Interviewer: The target is bacterial Immunity protein 22: MEQEGFVSVWAGVFETDQALKEYFDDIAGRDISPFSLDFFDGCDIYPFDIDFSERSVHEFTTDPEVLVCHYSEGTAIGPELKKLFPQGLEQPCNTAILVYNYRYDPEESGFNPNAPVTFLGAVPCDLD

The starting nanobody is: QVQLQESGGGLVQAGGSLRLSCAASGSIFNVTEMGWYRQAPGKEREFVAAIIAGGRTDYADSVKGRFTISRDNAKNTVYLQMNSLKPEDTAVYYCAVLITGLGVKDYWGQGTQVTVSS

Predicted structure:
């Protein structure tokens, strides 16, 4: 749900920028995306404010701070993710998806355990 | 590596009913969504109904209240119960499977003809 002062973070692996783009494209004109189908029951193409989100393909890492270092609020988000994953991520990831002012709860919506990304958590992140 | 086998199409009078089935085999344990699309002559393929792995269903506006999708997980089979059929429902109906795990991939059946006479 929309909630100021939080960012929801997913991480995974995409071979190319185009593959990541396709993960957010409309499926067959249904006004849903593969991402929304995997984590939001396909209720909308972007069931959050797309202008308050970031995603890109970078280097592989298991370090949560490296994972988000390229993103607008990476310095604030990285340490919070490290608290959740003090031993690092279970698998190397080259991509993060950040949804700002949103507190995702996987228990409120079904999610696909076989999705190309895993929800890491919602952490504090104040946007000024 | 997903194979889809459709059945249940045929000729029916307006107001009648049909039940379509689609059995999936192969590497089906990573399926995100199973569903039905249709294509009438001279038209683009259009979405009909889908069911996601968690059980939620989605329907095109044109079939809501008349069609019901369901799934038998033990048989890896999806069903489309079509009631109150209209001539505009005449089309080839395709079963489709969507997998998102290693890139977005979809798999399609060969299609089954549904013809609704007026």
């Amino acid at each position: 749900m929309e909630q100021e002062g939080f960012v929801s973070v997913w991480a995974g692996v995409f071979e190319t920028d185009q593959a990541l783009k396709e993960y957010f494209d409309d499926i067959a004109g249904r006004d849903i995306s593969p991402f929304s189908l995997d984590f939001f029951d396909g209720c909308d193409i972007y069931p959050f404010d797309i202008d308050f989100s970031e995603r890109s393909v970078h280097e592989f890492t298991t370090d949560p701070e490296v994972l988000v270092c390229h993103y607008s609020e990476g310095t604030a988000i990285g340490p919070e993710l490290k608290k959740l994953f003090p031993q690092g991520l279970e698998q190397p990831c080259n991509t993060a998806i950040l949804v700002y002012n949103y507190r995702y709860d996987p228990e409120e919506s079904g999610f696909n355990p076989n999705a190309p990304v895993t929800f890491l958590g919602a952490v504090p992140c104040d946007l000024d | 590596q997903v194979q889809l086998q459709e059945s249940g199409g045929g000729l029916v009078q307006a107001g009648g009913s049909l039940r379509l089935s689609c059995a999936a085999s192969g590497s089906i344990f990573n399926v995100t969504e199973m569903g039905w699309y249709r294509q009438a002559p001279g038209k683009e393929r259009e979405f009909v109904a889908a069911i996601i792995a968690g059980g939620r269903t989605d329907y095109a506006d044109s079939v809501k209240g008349r069609f019901t999708i369901s799934r038998d997980n033990a048989k890896n089979t999806v069903y489309l119960q079509m009631n109150s059929l209209k001539p505009e429902d005449t089309a080839v109906y395709y079963c489709a499977v969507l997998i998102t795990g290693l890139g977005v991939k979809d798999y399609w059946g060969q299609g089954t003809q549904v013809t609704v006479s007026s």

Designer: All structures and outcomes here are computed predictions, untested by experiment.

Interviewer: Numbering sequentially along each chain, what does N30D do in the binder's CDR1?

Designer: N30 rests against target N114 and hydrogen-bonds to it. Predicted binding is improved, making this the reference, the design we build on. Aspartate keeps the hydrogen bond and may be a better acceptor for that amide.

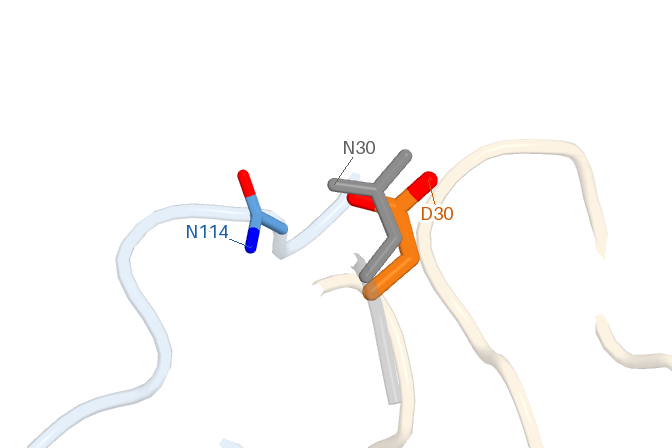
N30D beside target N114, with the old side chain gray, the new one orange and the target blue. Dashes in these pictures mark polar contacts in a single prediction; a bond that most other predictions lack is treated as absent in the text.

Interviewer: And A50E/I52H/R56H/T100L?

Designer: In CDR2, A50 grazes target R30, while I52 and R56 contact target D41. CDR3's T100 lies against target Y23, P34 and D38, hydrogen-bonding to D38 and N112. Predicted affinity falls sharply, and no reliable pose emerges. Leucine lacks threonine's hydroxyl, but any of these substitutions could be responsible.

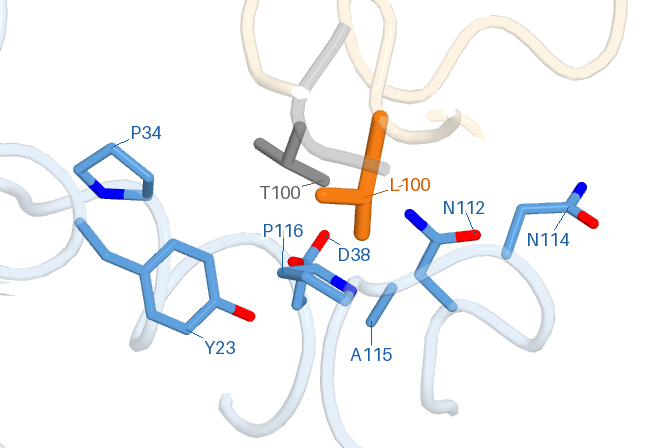
T100L overlaid on the reference pose, near target Y23, P34, D38 and N112.

Interviewer: What about F29P/A50V/I52F/G101L?

Designer: Besides the CDR2 pair, this changes F29, which brushes target N114, and G101, which skims target N114, A115 and P116. It is predicted to bind far worse. Its placement is uncertain, though the added bulk may crowd the interface.

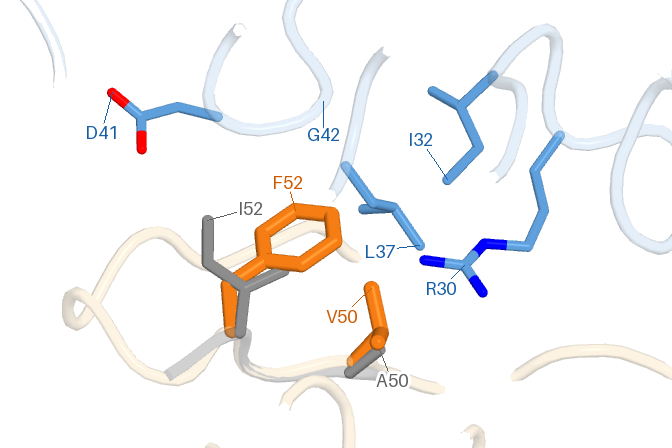
I52F and A50V overlaid on the reference pose, near target R30, L37 and D41.

Interviewer: How does E33D/V104I fare?

Designer: CDR1's E33 forms a salt bridge with target R30 and touches target L37; CDR3's V104 sits against target Y23 and P34. Predicted binding is greatly reduced, with no dependable pose. The shorter aspartate may not reach the arginine, although V104I could contribute.

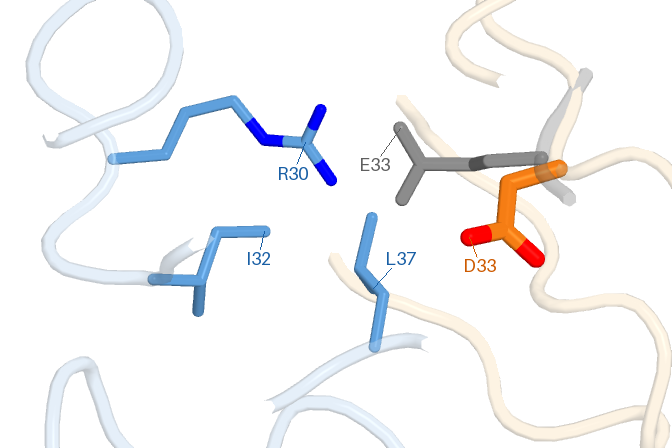
E33D overlaid on the reference pose, near target R30, I32 and L37.

Interviewer: And F29D/D30S/E33Q/T100N?

Designer: Binder F29 and D30 meet target N114, E33 pairs with target R30, and T100 bonds to target D38. The combination is predicted to be severely damaging. Its contacts are unresolved; neutralizing the arginine's partner is one plausible cause.

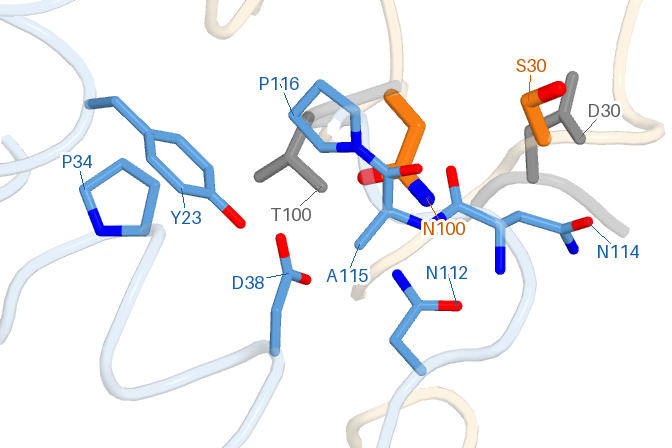
T100N and D30S near target D38, N112 and N114.

Interviewer: What does I52L do alone?

Designer: I52 leans on target D41. Predicted affinity falls. Leucine contacts target L37 instead, suggesting that side-chain shape matters here even when size and hydrophobicity are preserved.

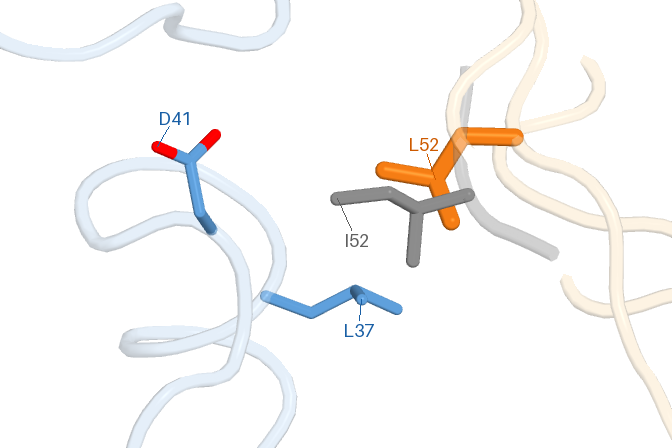
I52L with target L37 and D41.

Interviewer: Next, R56W?

Designer: R56 lies along target D41 and hydrogen-bonds to its backbone. The variant is predicted to bind much worse. Tryptophan hardly reaches D41, and binder T100 loses contact with target P34. The bulky, largely nonpolar ring probably suits this acidic spot poorly.

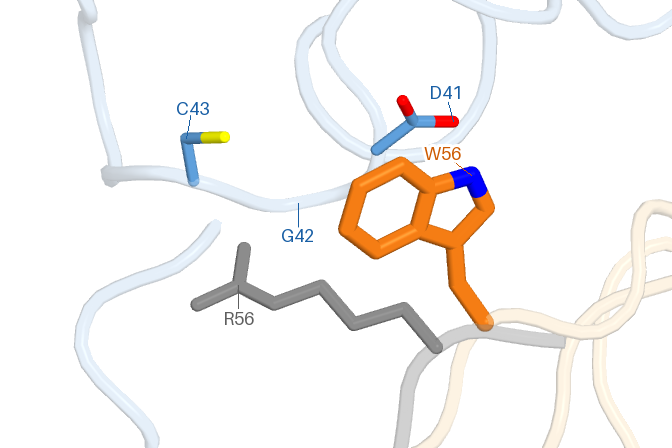
R56W near target D41, G42 and C43.

Interviewer: What happens with G101Q?

Designer: G101 lightly touches the target loop from N114 to P116. Predicted binding is strongly reduced, and the binder cannot be placed confidently. There may be too little room for a long side chain.

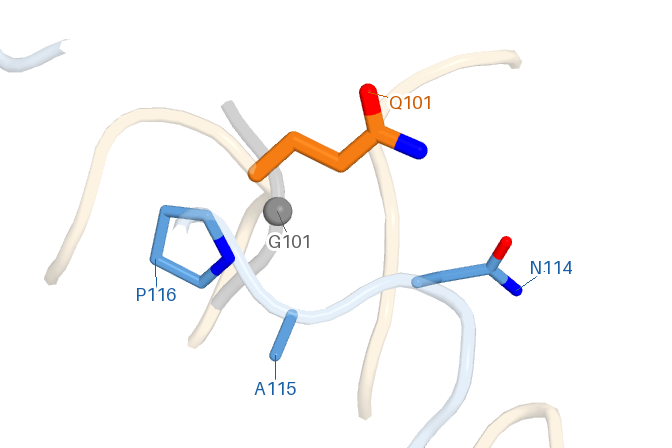
G101Q beside target N114, A115 and P116.

Interviewer: And V104L?

Designer: V104 nestles against target Y23 and P34. The substitution is predicted to be damaging. Leucine keeps P34 but trades Y23 for target E22, while binder T100 loses P34. Its longer reach may disturb how CDR3 sits on this hydrophobic patch.

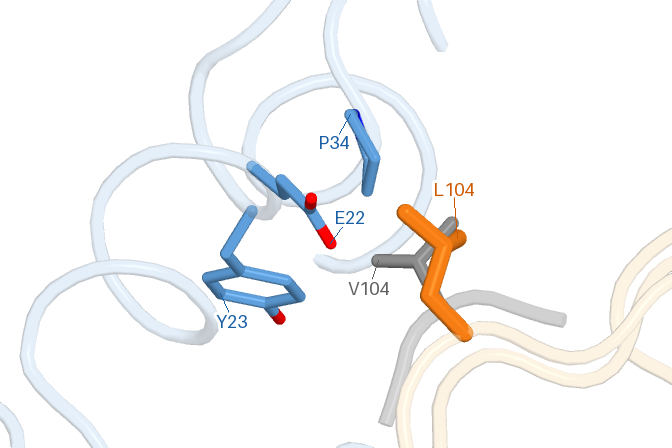
V104L with target E22, Y23 and P34.

Interviewer: What about I52P?

Designer: This again replaces the isoleucine against target D41. Predicted affinity falls steeply, leaving no trustworthy pose. Proline restricts the backbone and lacks an amide hydrogen, so it may distort CDR2.

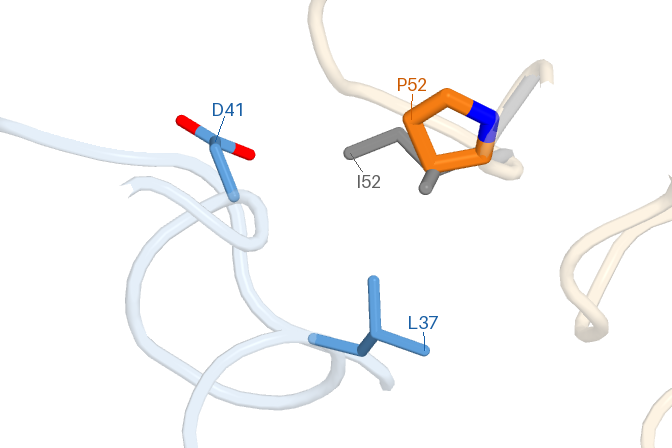
I52P overlaid on the reference pose, near target L37 and D41.

Interviewer: How does the round with T32S/D58S go?

Designer: CDR1's T32 touches target L37 and hydrogen-bonds to target N112; CDR2's D58 makes a salt bridge with target R30. Predicted binding is reduced. S32 bonds to target D38 instead, S58 only grazes R30, and binder T100 loses its contact with target P34 and bond to N112. Removing either the methyl group or the charge could explain this.

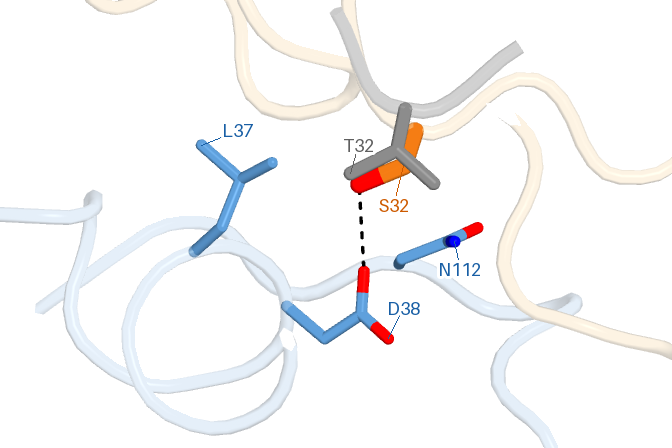
T32S near target L37, D38 and N112.

Interviewer: And G54N/T57L/G103S/D106I?

Designer: None of these CDR2 and CDR3 residues touches the target steadily. The variant is predicted to bind worse, so the reference still carries only N30D. N54, S103 and I106 make glancing contacts, and L57 no steady one. Binder I52, R56 and L102 gain contacts with target L37, F40 and V13 respectively, while T100 loses its bond to target N112. These mixed changes don't clearly explain the result.

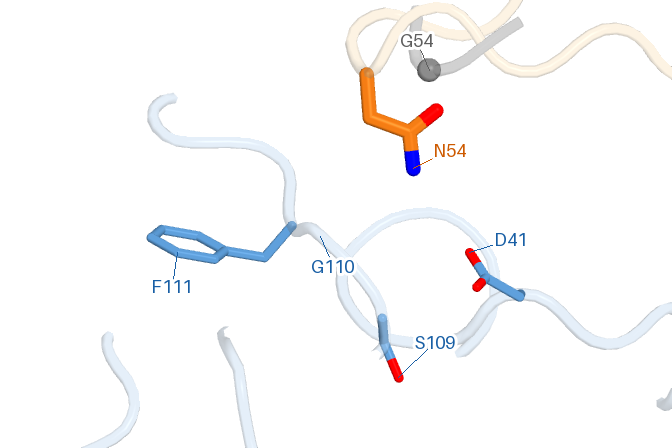
G54N near target D41, G110 and F111.

Interviewer: What does R56H/D106Y do?

Designer: R56 bonds to the backbone of target D41, while D106 has no steady partner. Predicted affinity rises, and both substitutions join the reference. H56 rests against D41 and hydrogen-bonds to it, and Y106 brushes target I27. A compact polar ring may suit the aspartate, but neither substitution is isolated.

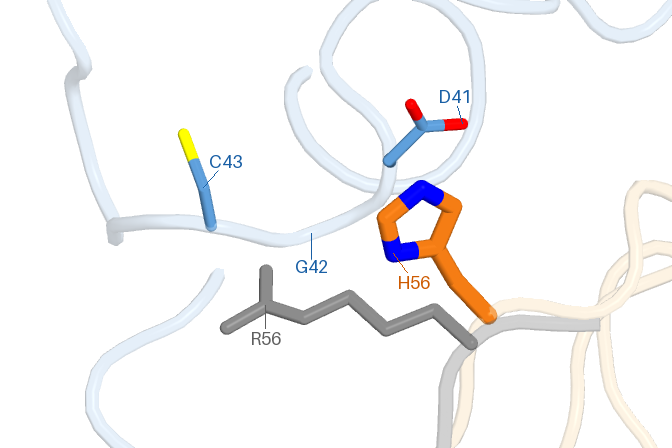
R56H near target D41, G42 and C43.

Interviewer: Next, T32V/E33Y/I52Y/T100R?

Designer: The old residues engage target N112, R30, D41 and D38 respectively, among others. Predicted binding is drastically reduced, without a credible pose. Likely causes include losing hydroxyls and a salt bridge, and forcing in larger side chains.

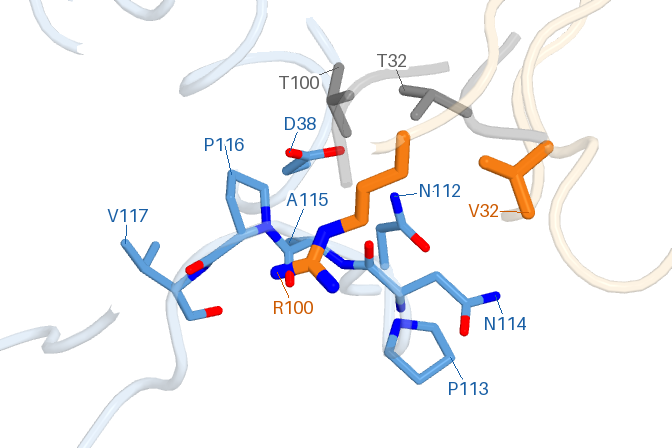
T100R and T32V overlaid on the reference pose, near target D38, N112 and P116.

Interviewer: And D58E/L98T/G101S/Y106H?

Designer: D58 pairs with target R30. The others make only light contact: L98 with target I27 and L37, G101 with the target's N114 loop, and Y106 with I27. The set is predicted to be advantageous and becomes the reference. E58 keeps the salt bridge, while T98, S101 and H106 settle against target L37, N114 and I27 respectively. Binder D30 also gains packing against N114. A closer overall fit may be the reason, though no single substitution can take credit.

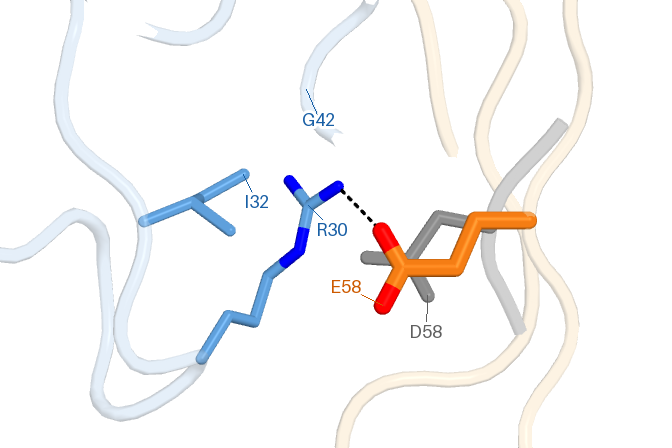
D58E near target R30, I32 and G42.

Interviewer: What about T32I/A50I/I52V/T100F?

Designer: T32 and T100 hydrogen-bond to target N112 and D38 respectively, A50 skims target R30, and I52 meets target D41. This is predicted to be highly damaging, and its contacts cannot be assigned. Replacing small hydroxyl-bearing residues with larger hydrophobic ones may cost both bonds and fit.

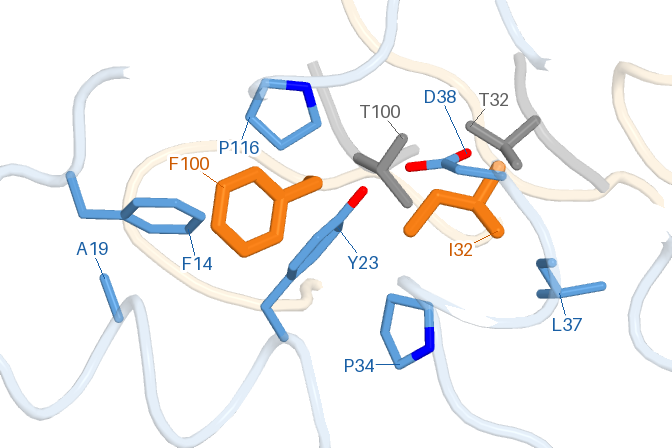
T100F and T32I near target Y23, P34, L37 and D38.

Interviewer: Which design comes out best?

Designer: It carries N30D/R56H/D58E/L98T/G101S/D106H, has a confidently modelled interface, and is predicted to bind far better than the start: QVQLQESGGGLVQAGGSLRLSCAASGSIFDVTEMGWYRQAPGKEREFVAAIIAGGHTEYADSVKGRFTISRDNAKNTVYLQMNSLKPEDTAVYYCAVTITSLGVKHYWGQGTQVTVSS

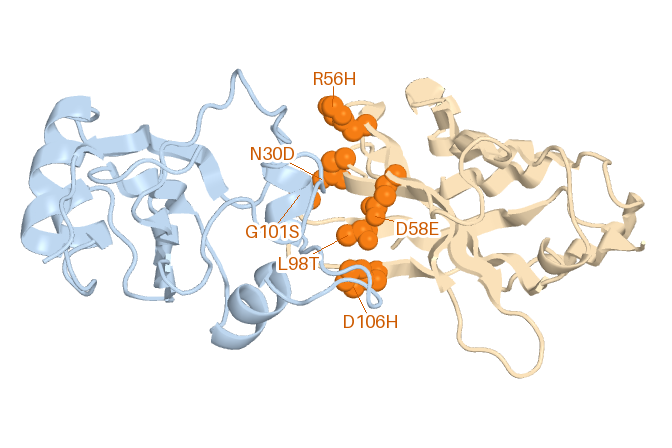
The final complex, with the target pale blue, the binder pale orange and side chains that differ from the start as orange spheres.

Interviewer: So what does this target want from a binder?

Designer: The predictions favor surrounding target R30 with acidic residues at binder positions 33 and 58, supported by framework Y37 and F47. They favor threonine at 32 and 100, combining compact packing with hydrogen bonds to target N112 and D38, though all these positions change only in combinations or not at all.

Single substitutions support aspartate at 30 beside target N114, isoleucine at 52 against target D41, and valine at 104 on target Y23 and P34. Position 56 appears to need a polar partner for D41, such as histidine or arginine. Binder T98, S101 and H106 are favored as a group with E58.

The predictions argue against tryptophan at 56, glutamine at 101, proline at 52, leucine at 52 or 104, and combinations that strip away the acids around target R30 or enlarge binder T100.